Interviewer: The target is a bacterial nucleoside diphosphate kinase regulator: MNARSIIVTEKDLGRLSALLRAQGEASGLDQEHLHDLQGELKRAVVVDAEDVPAGVVTMHSRVRVQDVATGESWTYTLVFPHDADIASGRLSVLAPLGTALLGYREGDEIEWRMPGGVRRVRILEVTRDVPGAKSTQATTAASEPAGSTEPSLPA

The starting binder is a nanobody, numbered sequentially along its chain: QVKLQESGGGLVQPGGSLRLSCASSVPTSRFLDMGWYRQAPGKQRELVAGITSDGLIVYADSVKGRFTISRDDAKNTVFLQMNSLTTEDTAVYYCNALRYVEREQYDYWGQGTQVTVSS

Predicted structure:
């Protein structure tokens, strides 16, 4: 499957490469997804953060995904392992779903390997605040025009 | 041309310490990461420690708490302080650096320096 090249920033390439090299010492058969990510990183398209196309999943993206078979959806924020907390929706990039999402974009369908088998998951929405990106908010914020005059920002 | 040169290896008693250095012919700030690997006879080369350009540090479990990696970009050098050495640490130690240039990734390796822990 060499037709797909994921998009990452230079900084993230360095960090992910270092983390994956450390994981290689503890690898078992259940770590096939990490081996796959390592291969993808070697052929990744590397861009500056402001050049990441809209809708592409990068580190710290908020990603809404949907199980293709059931229609069920979830939202995760993709984070480095140190910051992972699935109960808070922070998904480690080194977990099976995290490795499958990185570098793909809205509309893509990916395979998520789980103990119970493989699920097909569709990426519905990707949101992030990236400097230099075309200054659009999350595309699904269906705020009413008049009721949206609250300029006070969340913390 | 990128050249990496290790130094500081040698013979040391169990419980002793060594400090390895890896000098780079180009600014170390140009690498995405640098690190130390080791290879004992009959074994595969394994990661010992790595450090990224922005300061993320990783260690193999077998050396955590005993080894410390650091970098000095003013000297274009990466160091490995090795304390509490055991015979299991006997190996050739290699410096490694990863660089991304013109859409290609390059790994550079030094020639290696022997570390022998023996009574």
């Amino acid at each position: 499957m060499n037709a797909r090249s994921i998009i990452v920033t230079e900084k993230d390439l360095g960090r992910l490469s270092a983390l994956l090299r450390a994981q290689g010492e503890a690898s078992g058969l259940d770590q096939e997804h990490l081996h796959d990510l390592q291969g993808e990183l070697k052929r990744a398209v590397v861009v500056d953060a402001e050049d990441v196309p809209a809708g592409v999943v990068t580190m710290h993206s908020r990603v809404r995904v949907q199980d293709v078979a059931t229609g069920e959806s979830w939202t995760y924020t993709l984070v480095f392992p140190h910051d992972a907390d699935i109960a808070s929706g922070r998904l480690s990039v080194l977990a099976p779903l995290g490795t499958a999402l990185l570098g793909y974009r809205e509309g893509d369908e990916i395979e998520w390997r789980m103990p119970g088998g493989v699920r097909r998951v569709r990426i519905l929405e990707v949101t992030r605040d990236v400097p230099g990106a075309k200054s659009t908010q999350a595309t699904t914020a269906a705020s009413e025009p008049a009721g949206s005059t609250e300029p006070s920002l969340p913390a | 041309q990128v050249k990496l040169q290790e130094s500081g290896g040698g013979l040391v008693q169990p419980g002793g310490s060594l400090r390895l250095s890896c000098a780079s012919s180009v600014p170390t700030s140009r690498f995405l990461d640098m690190g130390w690997y080791r290879q004992a006879p009959g074994k595969q080369r394994e990661l010992v420690a790595g450090i990224t350009s922005d300061g993320l540090i990783v260690y193999a479990d077998s050396v955590k708490g005993r080894f410390t990696i650091s970098r000095d970009d003013a000297k274009n050098t990466v160091f490995l302080q090795m304390n509490s050495l055991t015979t299991e640490d006997t190996a050739v130690y290699y410096c490694n650096a990863l660089r991304y240039v013109e859409r290609e990734q390059y790994d550079y390796w030094g020639q290696g320096t022997q570390v022998t822990v023996s009574s």

Where do they meet?

Designer: Mainly along the target's helical stretch from Glu10 to Ala22, and at a second patch from Lys42 to Val46. The nanobody's CDR2 lies against Arg15 and Leu19, while CDR1 and CDR3 converge on Arg21. All structures here are computed, and each effect on binding is judged from a model's scoring of the interface, not measured. Every round is compared with the reference, the best design so far.

Interviewer: What does valine in place of the binder's Leu56 do?

Designer: It is predicted to weaken binding. In CDR2, the leucine rests against the target's Arg15 and Leu19. With valine, the model cannot place the binder reliably, perhaps because the shorter side chain falls short of that surface.

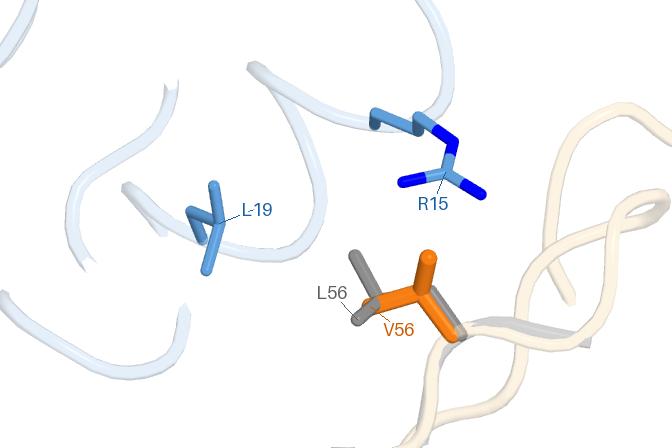
Valine (orange) in place of Leu56 (gray), overlaid on the earlier pose, with the target's Arg15 and Leu19 in blue. Throughout, dashed lines are the polar contacts of just the one model drawn; a bond that most other predictions lack is treated as absent in the text.

Interviewer: And arginine in place of Glu102, in CDR3?

Designer: The modelled interface deteriorates. The glutamate has no consistent contact with the target, yet reversing its charge leaves the binder's position uncertain. The contacts don't explain why.

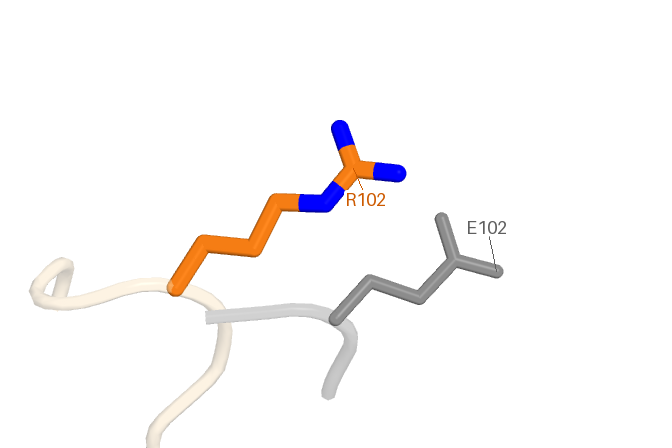
Arginine in place of Glu102, overlaid on the earlier pose, with no target residue close enough to draw.

Interviewer: What about glycine in place of Arg99, in the same loop?

Designer: That is superior by the score and becomes the reference. Neither residue touches the target steadily, so the effect may be indirect. Glycine could let the loop bend more easily, or shedding a positive charge could help near this arginine-rich site.

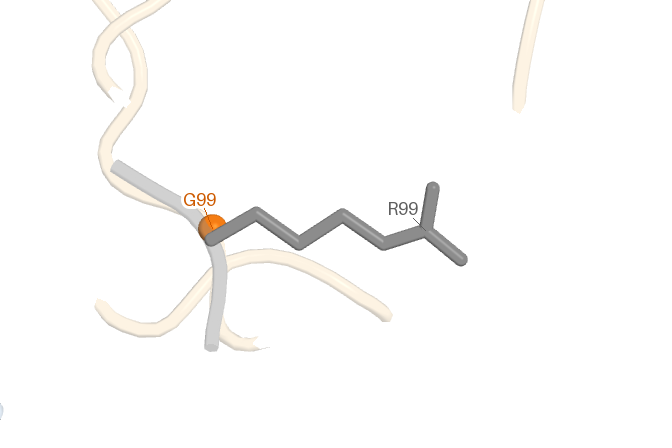
Glycine in place of Arg99, with no target residue within drawing range.

Interviewer: How does lysine in place of Glu104 fare?

Designer: About level by the score, so the reference stays. This CDR3 position makes no lasting target contact with either charge. The binder's Val58 loses touch with the target's Leu19, at no evident cost.

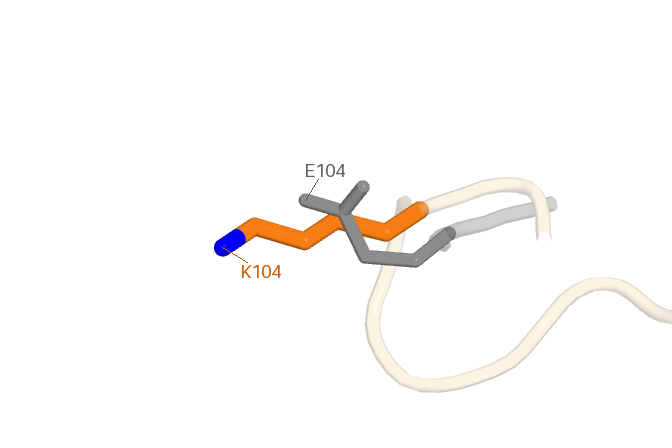
Lysine in place of Glu104, with no target residue near enough to show.

Interviewer: Further along CDR3, what happens with phenylalanine in place of Asp107?

Designer: The modelled interface deteriorates sharply. The aspartate forms a salt bridge with the target's Arg21. A neutral ring cannot reproduce that pairing, and no dependable binding arrangement emerges.

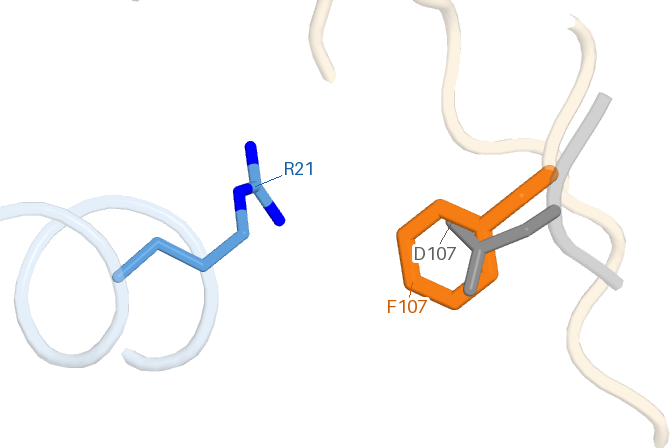
Phenylalanine in place of Asp107, beside the target's Arg21.

Interviewer: And glycine in place of Leu56?

Designer: It is far inferior by the score. Glycine has no side chain to lay against the target's Arg15 and Leu19, and the placement again becomes uncertain. Together with valine, this suggests that the position needs nonpolar reach.

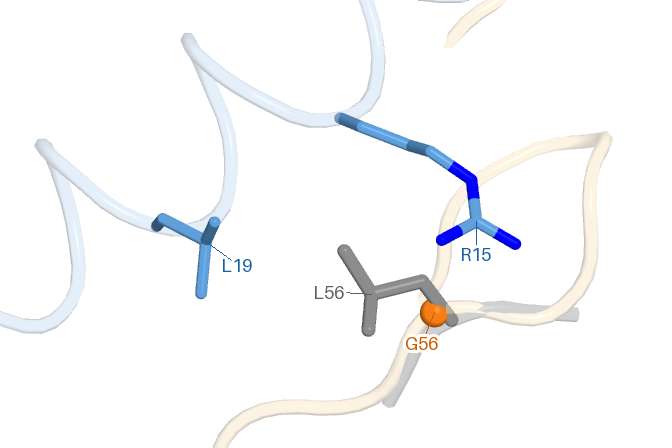
Glycine in place of Leu56, overlaid on the earlier pose, with the target's Arg15 and Leu19.

Interviewer: What of methionine in place of Leu56?

Designer: The modelled interface improves, and this substitution joins Gly99 in the reference. Methionine meets the same target residues, Arg15 and Leu19. Being longer and unbranched, it may fit more closely between the leucine and the hydrocarbon stem of the arginine.

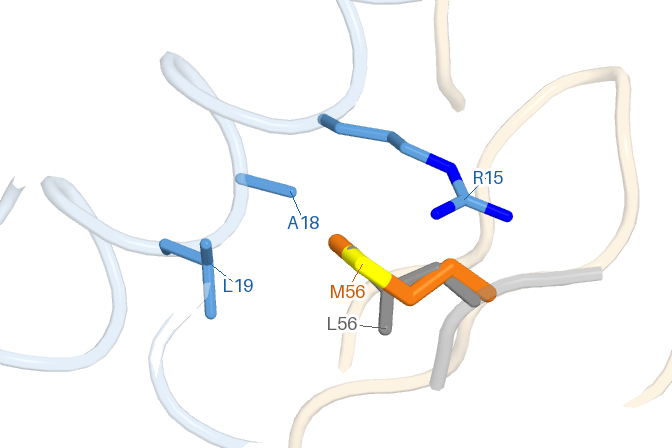
Methionine in place of Leu56, with the target's Arg15, Ala18 and Leu19.

Interviewer: Staying in CDR2, what does tyrosine in place of Thr52 do?

Designer: It is predicted to weaken binding greatly. The compact threonine sits against the target's Arg15, whereas with tyrosine the model finds no convincing placement. There is probably too little room for a ring against the helix here.

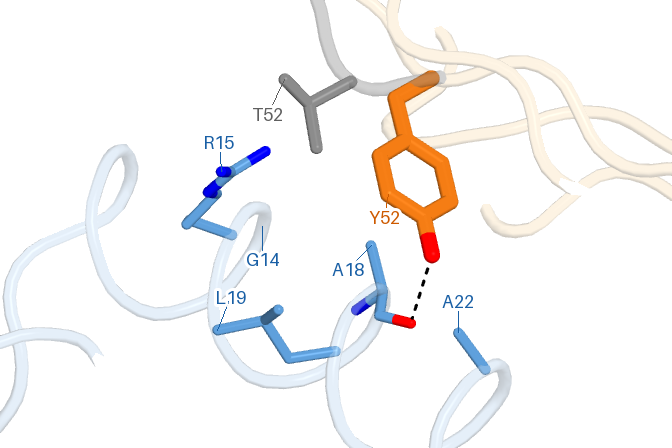
Tyrosine in place of Thr52, with the target's Gly14, Arg15, Ala18, Leu19 and Ala22.

Interviewer: How about glycine in place of Asp107?

Designer: By the score, that is far inferior. The salt bridge to the target's Arg21 disappears, and glycine offers no steady contact in return. The binder's Asn96 also loses its hydrogen bond to Arg21, so the aspartate may hold the arginine where the asparagine can reach it.

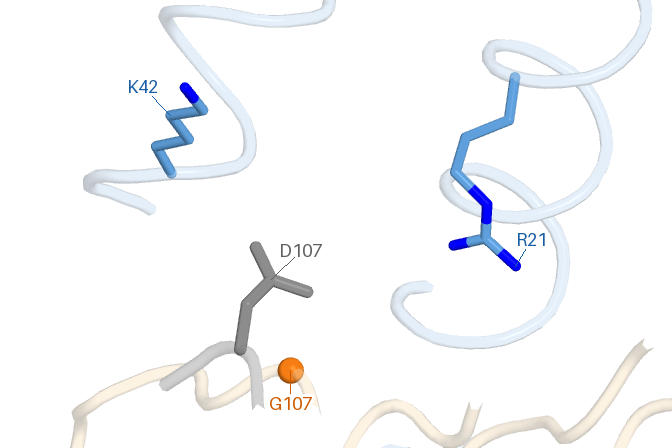
Glycine in place of Asp107, with the target's Arg21 and Lys42.

Interviewer: And serine in place of Asp107?

Designer: Binding is predicted to weaken, though less than with glycine. Serine is polar but short and uncharged, and it keeps no regular contact with the target. Both the salt bridge and Asn96's hydrogen bond to Arg21 are lost again, so polarity alone seems insufficient.

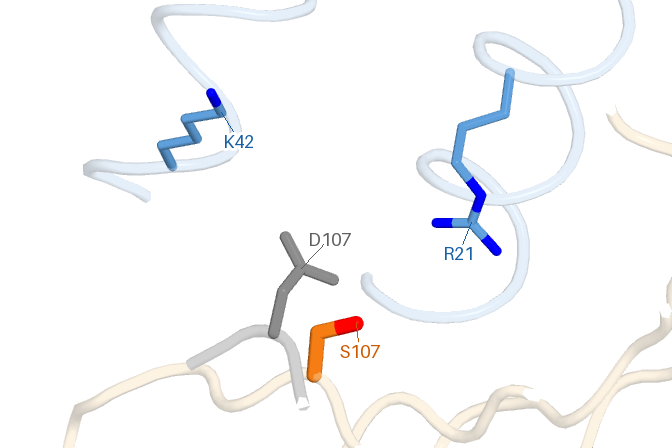
Serine in place of Asp107, with the target's Arg21 and Lys42.

Interviewer: What comes of methionine in place of Tyr100, in CDR3?

Designer: The modelled interface is essentially unchanged, and the reference keeps tyrosine. Both side chains lean on the target's Val46, so the ring appears dispensable. The binder's Arg103 gains a hydrogen bond to the backbone of Val46, without a clear benefit.

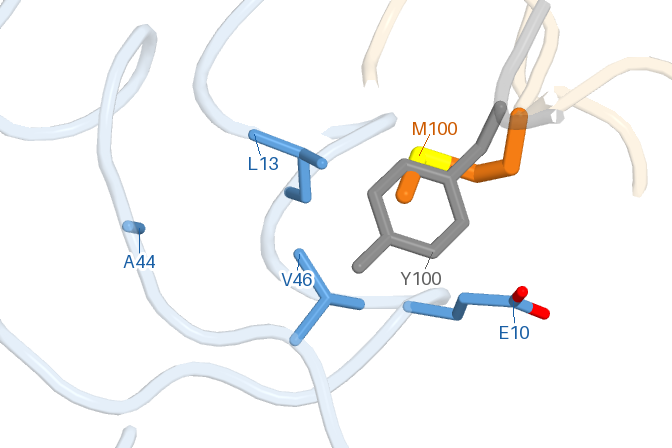
Methionine in place of Tyr100, with the target's Glu10, Leu13, Ala44 and Val46.

Interviewer: How does the round with tryptophan in place of Asp107 go?

Designer: The variant is inferior by the score. The binder shifts, and both the tryptophan and the framework's Tyr37 press against the target's Arg21. That packing apparently cannot make up for losing the salt bridge and Asn96's hydrogen bond to the arginine. Aspartate stays.

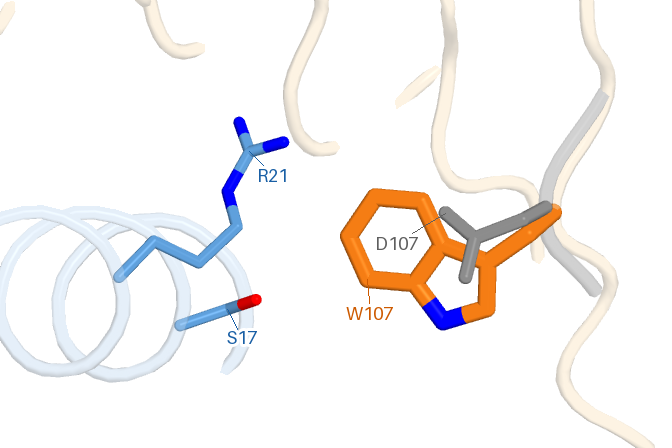
Tryptophan in place of Asp107, with the old binder overlaid on the new pose and the target's Ser17 and Arg21.

Interviewer: And arginine in place of Tyr100?

Designer: Predicted binding hardly moves, so it is not carried forward. Arginine also lies against the target's Val46, presumably through its hydrocarbon stem, and the binder's Leu98 picks up a contact with Arg21. Position 100 seems to accept quite different large side chains.

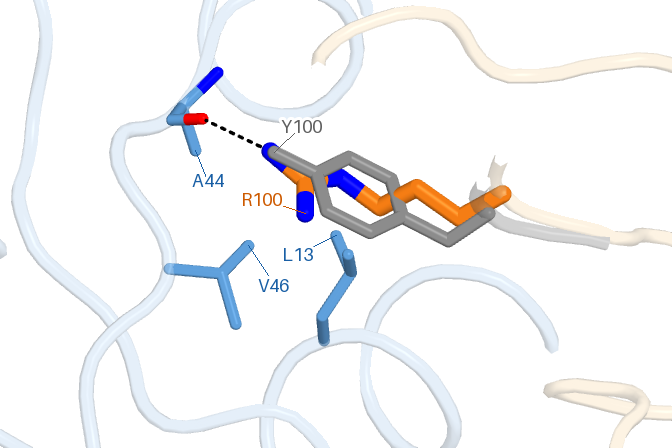
Arginine in place of Tyr100, with the old binder overlaid on the new pose and the target's Leu13, Ala44 and Val46.

Interviewer: In CDR1, what does phenylalanine in place of Asp33 do?

Designer: It is predicted to strengthen binding and enters the reference. The aspartate makes a salt bridge with the target's Arg21, while the ring packs against both Arg21 and Ala18. With Asp107 still pairing with the arginine's charge, covering the helix surface may be worth more here than another acid. An aromatic face also suits arginine's flat, positive tip.

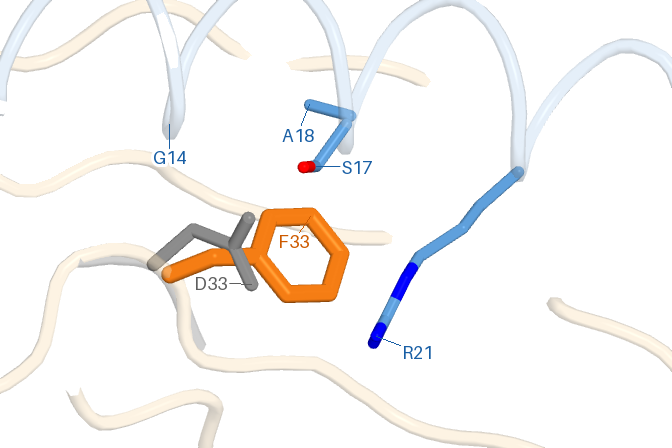
Phenylalanine in place of Asp33, with the target's Gly14, Ser17, Ala18 and Arg21.

Interviewer: Next door, what about proline in place of Leu32?

Designer: The two are comparable by the score, and leucine stays. Leucine touches the target's Glu10 and Leu13, but proline reaches only Glu10. Elsewhere, the binder's Leu98 meets Leu13 and its Thr52 meets Gly14, which may offset the loss.

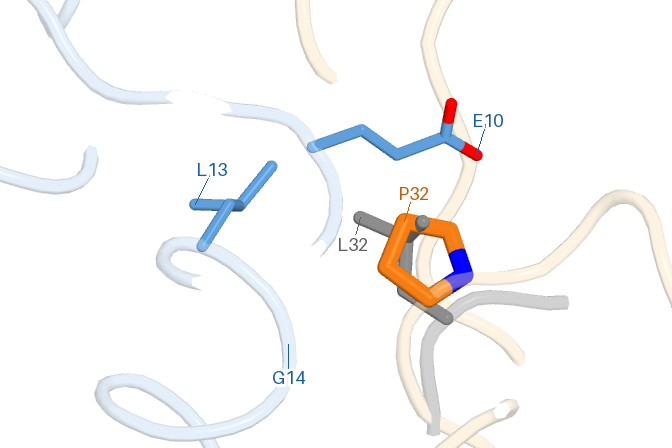
Proline in place of Leu32, with the target's Glu10, Leu13 and Gly14.

Interviewer: What does arginine in place of Glu102 do in the current reference?

Designer: It leaves the modelled interface about as good, so the reference stands. Neither residue engages the target consistently, although the binder's Tyr37 loses a hydrogen bond to Arg21. The same substitution is unfavorable in the starting design, so its effect seems to depend on the surrounding sequence.

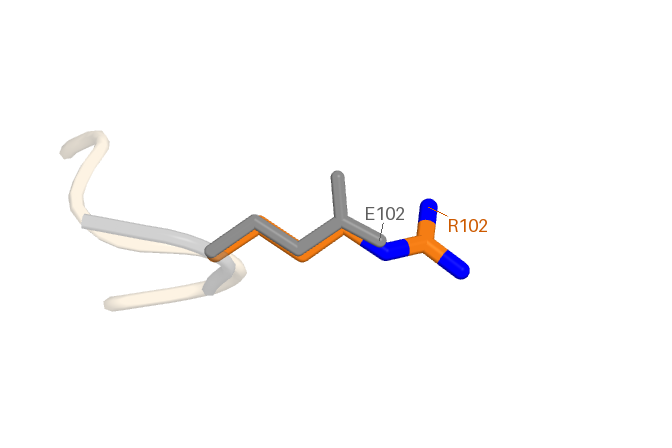
Arginine in place of Glu102, with no target residue close enough to appear.

Interviewer: Which design is best overall?

Designer: The one with phenylalanine in place of Asp33, methionine in place of Leu56 and glycine in place of Arg99. It is far superior to the start by the score, though its predicted interface is only moderately confident. Its sequence is: QVKLQESGGGLVQPGGSLRLSCASSVPTSRFLFMGWYRQAPGKQRELVAGITSDGMIVYADSVKGRFTISRDDAKNTVFLQMNSLTTEDTAVYYCNALGYVEREQYDYWGQGTQVTVSS

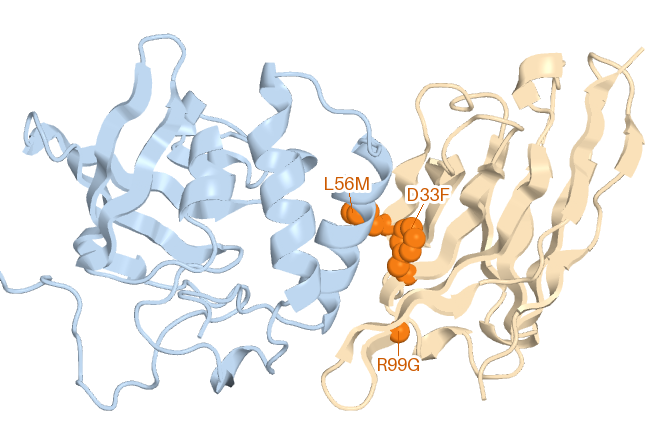
The whole final complex, with the target in pale blue, the binder in pale orange and the side chains that differ from the start as orange spheres.

Interviewer: So what does this target want from a binder?

Designer: The predictions favor surrounding the target's Arg21 with complementary groups: the binder's Asp107 for charge, Asn96 and Tyr37 for hydrogen bonds, and Phe33 and Leu47 for packing. Around the target's Arg15, they favor a long, flexible, nonpolar side chain at binder position 56 that also reaches Leu19, beside a compact Thr52. Asp54 makes a salt bridge with Arg15, and Gln105 hydrogen bonds to the target's backbone at Leu41 and Lys42, though neither is tested by substitution.

Glycine is preferred to arginine at binder position 99, while positions 32, 100 and 104 tolerate the replacements tried. The changes to avoid, on these predictions, are shortening the side chain at 56, putting a bulky ring at 52 and giving up the negative charge at 107.